Question by question: swaps in a minibinder for a DJ-1/PfpI domain-containing protein

The target is a DJ-1/PfpI domain-containing protein from Actinomycetes.

Target sequence: MLKKVVVPLMPLTEAFELGVACEVFGFHRSDDGLPTYDFSLVAGSPEPIRTRFGYGIDVPYDLDRLDDADLILVPAGGTYAEEDGSYLCAKEPASHMDPLLGKLRAAVDRGAKIASLCSGAFVLGAAGLLDGRKCTTHWRHARRLAELHPAATVDPNVLYVDDDPVLTSAGTAAASTCACTSCVRNRAARWPT

Starting minibinder, the first parent: GNEVKISKEEFKRMVDIIEKRGNLTPEQREELQEIVDDYEKNGGIDDDEYLILAILVMAALMQ

Structure prediction before any mutation:
């Protein structure tokens, strides 16, 4: 049976992660013996969807497409500024996110699978979907996720946690992709002359 | 779930991407080995296992 996969994009979205999701789930790969999905993107918010480099991604704000998804893939993406200089999650989600959070809760109630990548776990947490569950995220964000969701059991040392129907993935690349620029560089000499 | 007809060659290619691109800790490498062992034991994967593998490939390619 064809599985329906929907990706709701965050207002500040990571373009590379989106491109990989499209490659993995969006192309017809039946000639390799791989599954074919009914794959679509939607805006997760009425706010414009933009990358950290300022260009926009034009996708429909049509959250009703989540209503019959077999899999909802929640990518990394910042919608908030953090007090500690992180741009991944705030203490309280903006109200424009409430419709997406409601759709995610409804999807779990009907037995759809929800999977998060990297900081996408913070969206699941905001929906209340991590309470009473074991989960993971990028290790640099695990402390913050646990602070926001004390009823979750956050394990930063695993690749993924599948607590069906909720799957959370830290992934192996999340350590290097989620902006470890600050952890590998402090201050370098500028252009010596 | 439903069986996914993935060749051993394609499965190995996905695992190689995760290992080579992923900067895995020893604990994470052991977790990946469990997925490999399950594939070899069962002679294949189901669609839930394929989903997990696909997500790990995505994470590895996001560097």

Every structure here, and every verdict on whether a swap strengthens, weakens or preserves binding, comes from computation, not from measurement.

1. Q: The first mutant carries Glu10Asp and Gly22Phe. In the parent, Glu10 on helix 1 forms a salt bridge with target Arg29 and lies against Leu34. Gly22, in a loop, only grazes Thr172 and Ala173. What happens?
A: The pair is predicted to be harmless, and the parent stays. Asp10 loses its steady contacts, while Phe22 settles against target Leu159, Gly171 and Thr172. The new aromatic contact may offset the lost salt bridge.

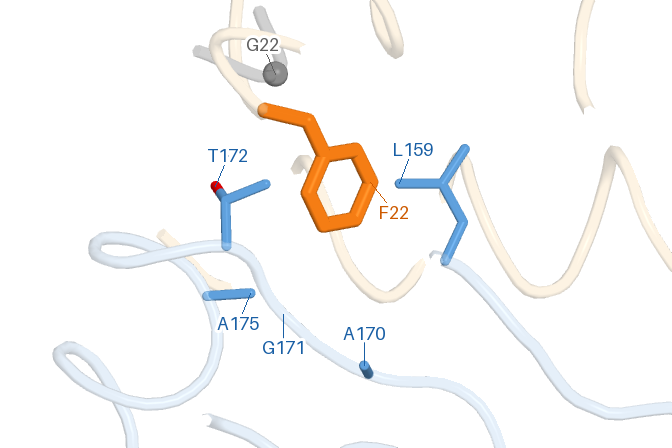
Gly22Phe near target Leu159, Ala170, Gly171, Thr172 and Ala175; old side chain gray, new one orange, target residues blue. The close-ups each come from a single predicted structure, whose polar contacts are dashed; the text follows the consensus of the predictions, so the two can differ.

2. Q: Next come Leu61Gln and Met62Gly, near the end of helix 3. Leu61 packs against target Val20, and Met62 against Phe16 and Glu17. Can the parent spare them?
A: Predicted binding is essentially unchanged, so the parent stays. Gln61 now meets Phe16, Gly62 merely brushes Phe16 and Glu17, and Met58 loses Val24. These thinner contacts do not explain the even result.

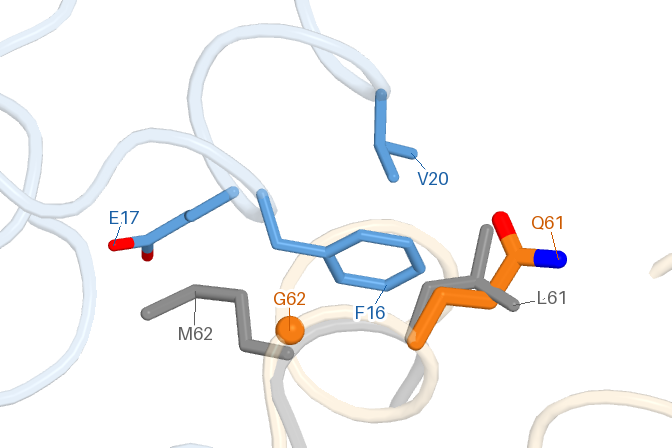
Leu61Gln and Met62Gly near target Phe16, Glu17 and Val20, with the old binder laid onto the new pose.

3. Q: This mutant combines Asp47Tyr with Gln63Leu. Asp47, on helix 3, forms a salt bridge with target Lys3; Gln63, at the chain's end, lightly touches Ala173 and Ser176. Better or worse?
A: Predicted binding is weaker, and the parent is kept. The model cannot place this mutant reliably, so there are no new contacts to read. Tyrosine has no negative charge to pair with Lys3, which may be part of the cost.

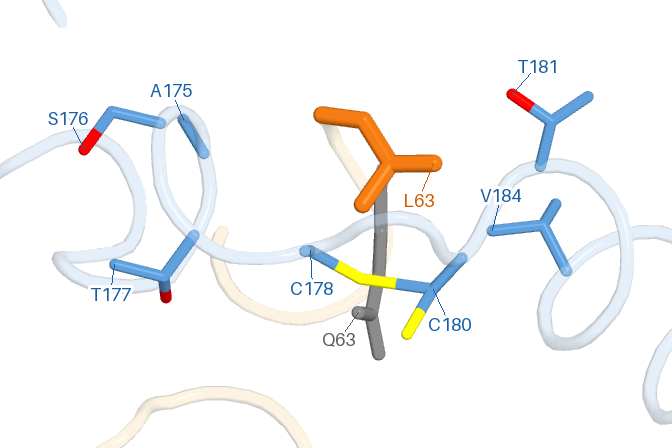
Gln63Leu near target Ala175, Ser176, Thr177, Cys178, Cys180, Thr181 and Val184.

4. Q: Gly22Ser is paired with Asp48Leu. Gly22 still just grazes Thr172 and Ala173, and Asp48 on helix 3 has no steady target contact. Does either swap matter?
A: Together they are predicted to be harmful; the parent remains. No trustworthy pose emerges, so the contacts cannot say which swap is responsible.

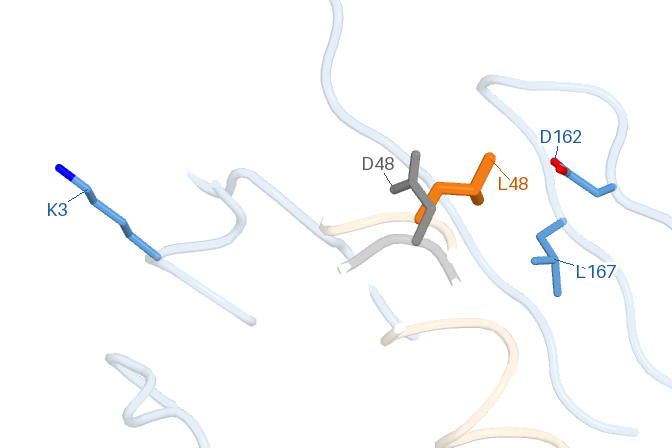
Asp48Leu near target Lys3, Asp162 and Leu167.

5. Q: Now Gly22Ile joins Leu32Glu. Gly22 has the same faint touch on the target, and Leu32 on helix 2 skims Leu159. What would a bulkier loop and a new charge do?
A: Predicted binding weakens, and the parent is unchanged. The model is again unsure of the pose, leaving the cause open.

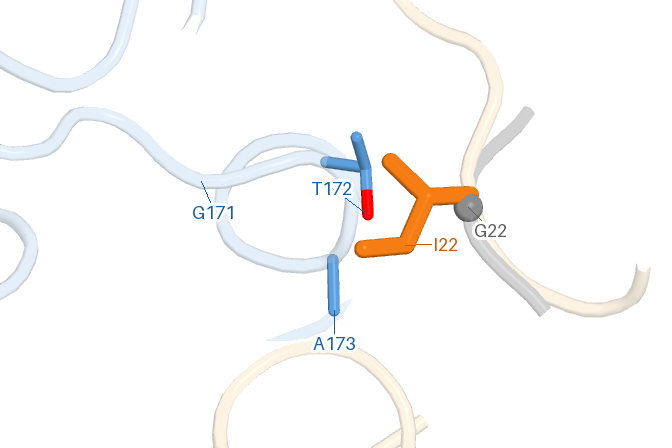
Gly22Ile near target Gly171, Thr172 and Ala173, with the mutant laid onto the earlier pose.

6. Q: Gly22Leu arrives with Glu31Asn. Glu31, on helix 2, packs on target Val158, Leu159 and Tyr160, and its side chain hydrogen-bonds to the backbone of Leu159. Gly22 contributes little. Is that bond essential?
A: The mutant is predicted to be harmless, no better than the parent, which stays. Asn31 keeps only Tyr160, Leu22 just skims Leu159, and Gln28 gains Val158. That added contact may help make up for the lost bond.

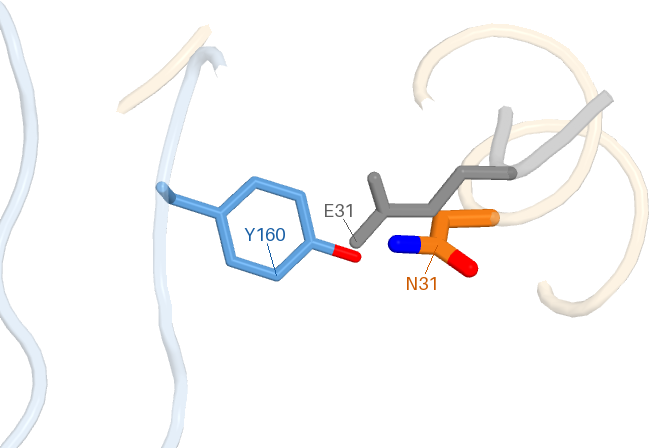
Glu31Asn near target Tyr160, with the old binder laid onto the new pose.

7. Q: Consider Gln28Glu with Leu61Met. Gln28, on helix 2, packs on target Leu159; Leu61 packs on Val20. Both swaps keep roughly the same size. Do they matter?
A: The pair is predicted to be helpful, and this mutant becomes the parent. Glu28 still packs on Leu159 and now hydrogen-bonds to its backbone, while Met61 reaches Phe16 as well as Val20. Glu31 loses its bond to the Leu159 backbone. The new polar bond and the wider nonpolar contact may both contribute.

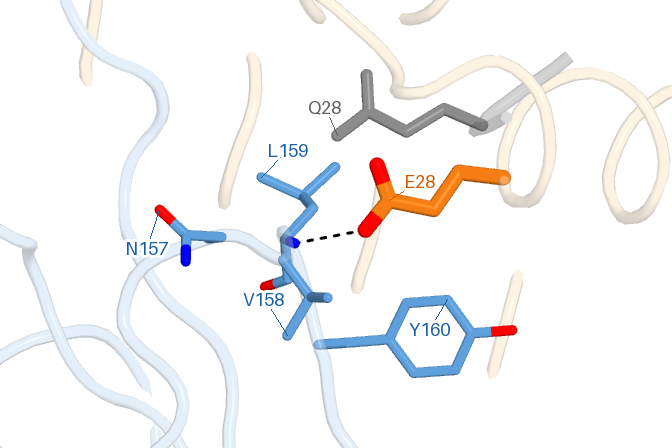
Gln28Glu near target Asn157, Val158, Leu159 and Tyr160.

8. Q: On the new parent, Lys5Ala and Arg29Asp are tried. Lys5, in the first loop, grazes target Leu34 and Pro35; the binder's Arg29, on helix 2, touches nothing steadily. Any effect?
A: None to speak of: predicted binding holds level and the parent stays. Ala5 still only grazes the target, and Asp29 makes no steady contact. Neither position seems to carry much of the interface.

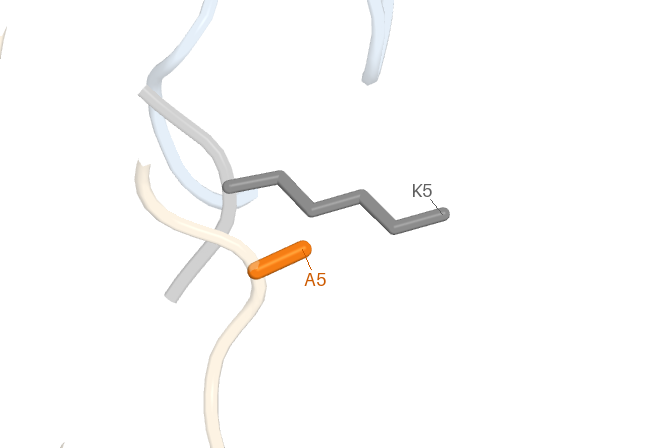
Lys5Ala, with no target residue close enough to be drawn.

9. Q: Glu10Tyr comes with Tyr50Lys. Glu10 packs on target Gly33 and Leu34. Tyr50, on helix 3, hydrogen-bonds to the backbone of Val24 and packs on Phe25, Pro35 and Tyr37. Can lysine stand in?
A: Predicted binding is much weaker, so the parent is kept. The pose shifts: Tyr10 bonds to Glu23, and Lys50 keeps the Val24 bond but loses Pro35 and Tyr37. Binder loop residues Asn2, Val4 and Ile6 also lose contacts. Lysine's positive charge may suit this spot poorly, though Tyr10 could share the blame.

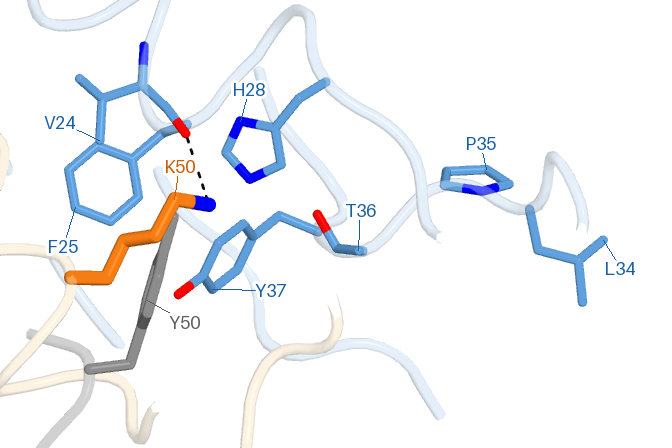
Tyr50Lys near target Val24, Phe25, His28, Leu34, Pro35, Thr36 and Tyr37.

10. Q: Two shorter side chains, Glu10Asp and Glu31Ser, go in together. Glu10 packs on target Gly33 and Leu34, and Glu31 hydrogen-bonds to Tyr160. Is shorter good enough?
A: The mutant is predicted to be harmful, and the parent stays. Yet Asp10 and Ser31 keep those same contacts. The losses lie elsewhere: Ser7 leaves Gly33, and Met61 leaves Phe16 and Val20. Lost nonpolar contact at Met61 may be the cost.

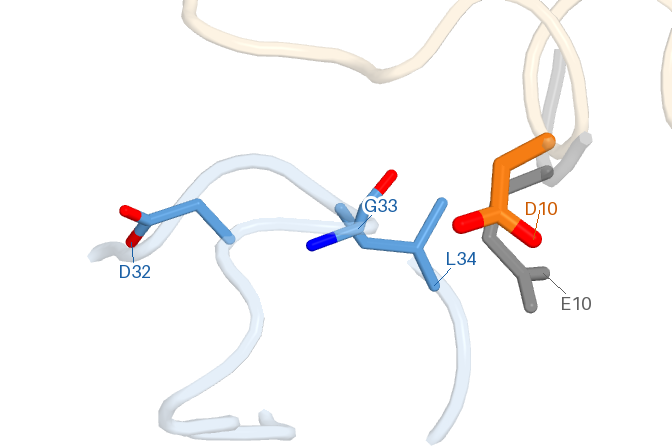
Glu10Asp near target Asp32, Gly33 and Leu34.

11. Q: Tyr50His is joined by Ala60Pro. Tyr50 still bonds to the Val24 backbone and packs on Phe25, Pro35 and Tyr37; Ala60, within helix 3, has no steady contact. What might proline do there?
A: Predicted binding is weaker; the parent holds. The pose moves, His50 bonds to Tyr37, and Pro60 grazes Leu159 and Gly171. Proline fits poorly inside a helix, a likely cost, but His50 cannot be cleared.

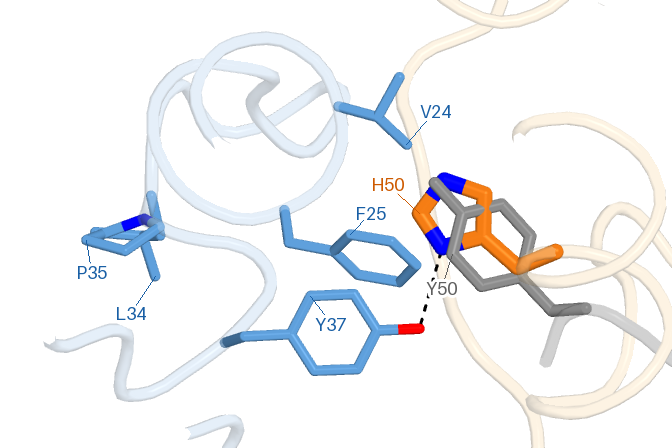
Tyr50His near target Val24, Phe25, Leu34, Pro35 and Tyr37.

12. Q: Ser7Leu and Glu28Trp both replace polar residues. Loop residue Ser7 hydrogen-bonds to target Gly33 through both backbone and side chain; Glu28 bonds to the Leu159 backbone. Would larger, greasier groups grip better?
A: No; predicted binding drops sharply, and the parent remains. No dependable pose is found. Losing two hydrogen-bonding side chains is a plausible reason, but the swaps are not separated.

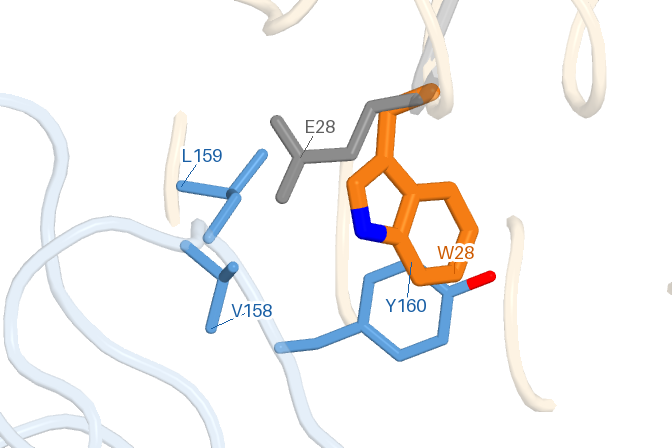
Glu28Trp near target Val158, Leu159 and Tyr160, with the mutant laid onto the earlier pose.

13. Q: Two tyrosines follow, Arg29Tyr and Gln63Tyr. The binder's Arg29 still has no steady contact, while Gln63 now hydrogen-bonds to target Thr172. Do the rings add grip?
A: The mutant is predicted to be very harmful, and the parent stays. With no reliable pose, the contacts do not show why.

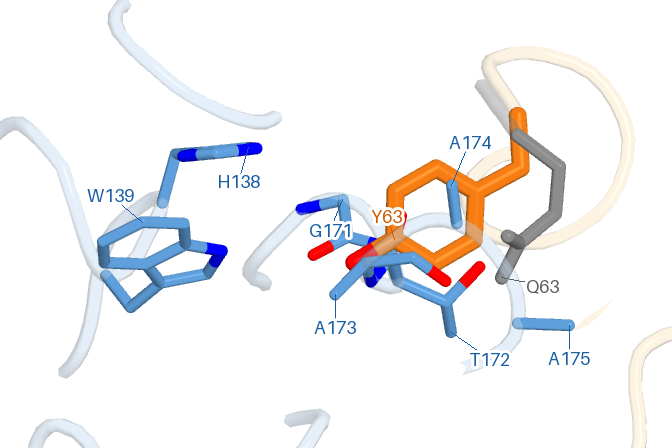
Gln63Tyr near target His138, Trp139, Gly171, Thr172, Ala173, Ala174 and Ala175, with the mutant laid onto the earlier pose.

14. Q: Glu19Ala sits on helix 1, away from the target. Its partner, Ala54Leu, is on helix 3, where Ala54 packs on target Val24 and Phe25. Is there room for more bulk?
A: Predicted binding is weaker, so the parent is unchanged. Leu54 adds Tyr37, but the pose shifts, and the loop loses Ile6's packing on Pro35 and Ser7's backbone bond with Gly33. The larger side chain may be crowding this face.

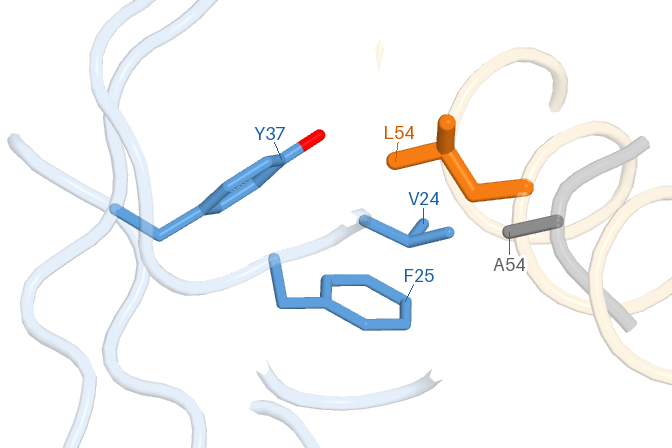
Ala54Leu near target Val24, Phe25 and Tyr37.

15. Q: Here Asp47Glu and Tyr50Glu put two acids on helix 3. Asp47 only grazes target Met1 and Tyr37, while Tyr50 has its Val24 backbone bond and its packing on Phe25, Pro35 and Tyr37. Is trading the ring for a charge wise?
A: Predicted binding is stronger, and this mutant becomes the parent. The pose shifts; Glu47 and Glu50 pack on Met1 and Leu2, and Glu50 bonds to the Leu2 backbone and to Tyr37. Negative charge may suit this edge, given the poor showing with Lys50.

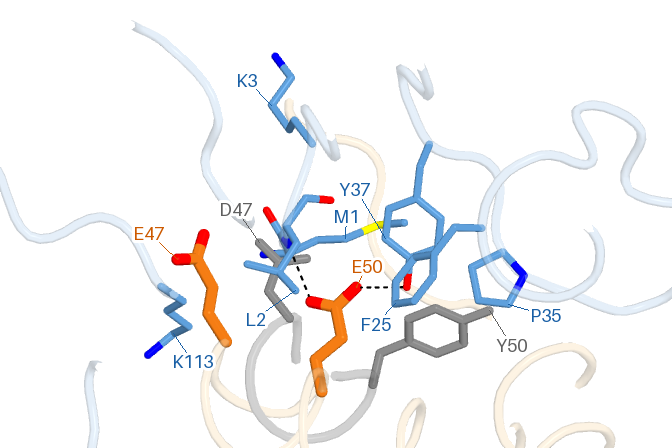
Asp47Glu and Tyr50Glu near target Met1, Leu2, Lys3, Phe25, Pro35, Tyr37 and Lys113.

16. Q: Gly22Leu returns, now with Gly44Ser. In this parent neither loop glycine has a steady target contact. Does filling them in change anything?
A: The pair is predicted to be helpful, and it becomes the parent. Leu22 packs on target Leu159, Ser44 touches nothing steadily, and Ser7 regains its backbone bond with Gly33. Nonpolar contact between the two leucines may help, though Ser44 is not ruled out.

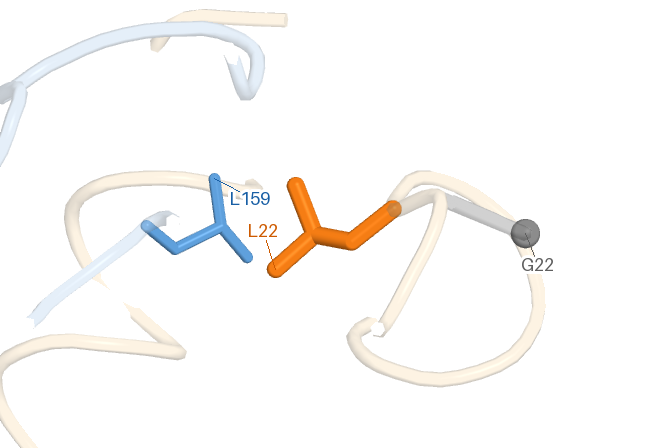
Gly22Leu near target Leu159, with the old binder laid onto the new pose.

17. Q: Glu10Ala is combined with Tyr39His. Glu10 packs on target Leu34; Tyr39, on helix 2, has no steady contact. Is Glu10's charge needed?
A: Apparently not: the mutant is predicted to be harmless, and the parent stays. Ala10 still packs on Leu34, a contact that needs no charge.

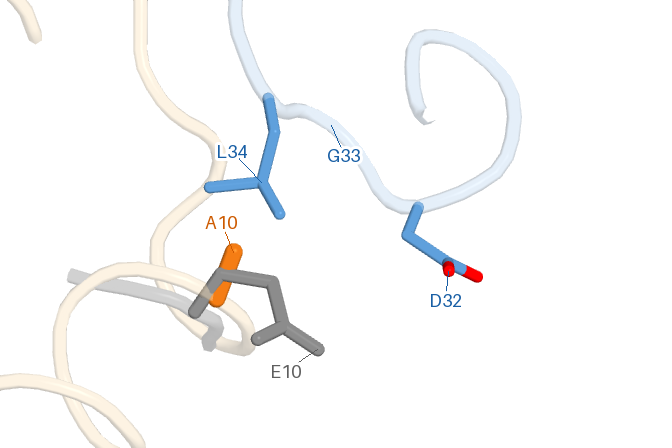
Glu10Ala near target Asp32, Gly33 and Leu34.

The best design overall is therefore the mutant with Leu22 and Ser44, which also carries Glu28, Met61, Glu47 and Glu50. Its predicted binding is far stronger than the starting design's.

Final sequence: GNEVKISKEEFKRMVDIIEKRLNLTPEEREELQEIVDDYEKNGSIDEDEELILAILVMAAMMQ

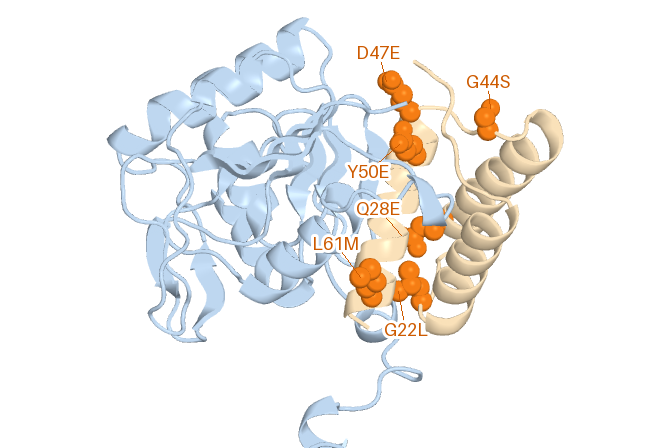
The whole final complex, target pale blue and binder pale orange, with side chains that differ from the start as orange spheres.

What does this target want from a binder? The predictions favor a nonpolar face on helix 3: Leu51, Ile52, Ile55, Leu56 and Met58 cover target residues such as Phe25, Leu117, Tyr160 and Leu167, though none of the five was swapped. Position 54, beside Phe25, seems to prefer a small residue. Met61 extends the face toward Val20, but Gln61 with Gly62 was harmless in the first parent, so the tip has some slack.

Around that face, acids look useful: Glu28 at the Leu159 backbone, and Glu47 and Glu50 near Met1, Leu2 and Tyr37. At position 22, leucine can meet Leu159, but its benefit appeared only alongside Ser44. Ser7 is worth keeping for its bonds to Gly33. Position 10 tolerates alanine, and aspartate gave mixed results.

The predictions advise against lysine at 50, tryptophan at 28, proline at 60, and leucine or tyrosine at 63. Each was tried only with a partner, so these are cautions, not rules.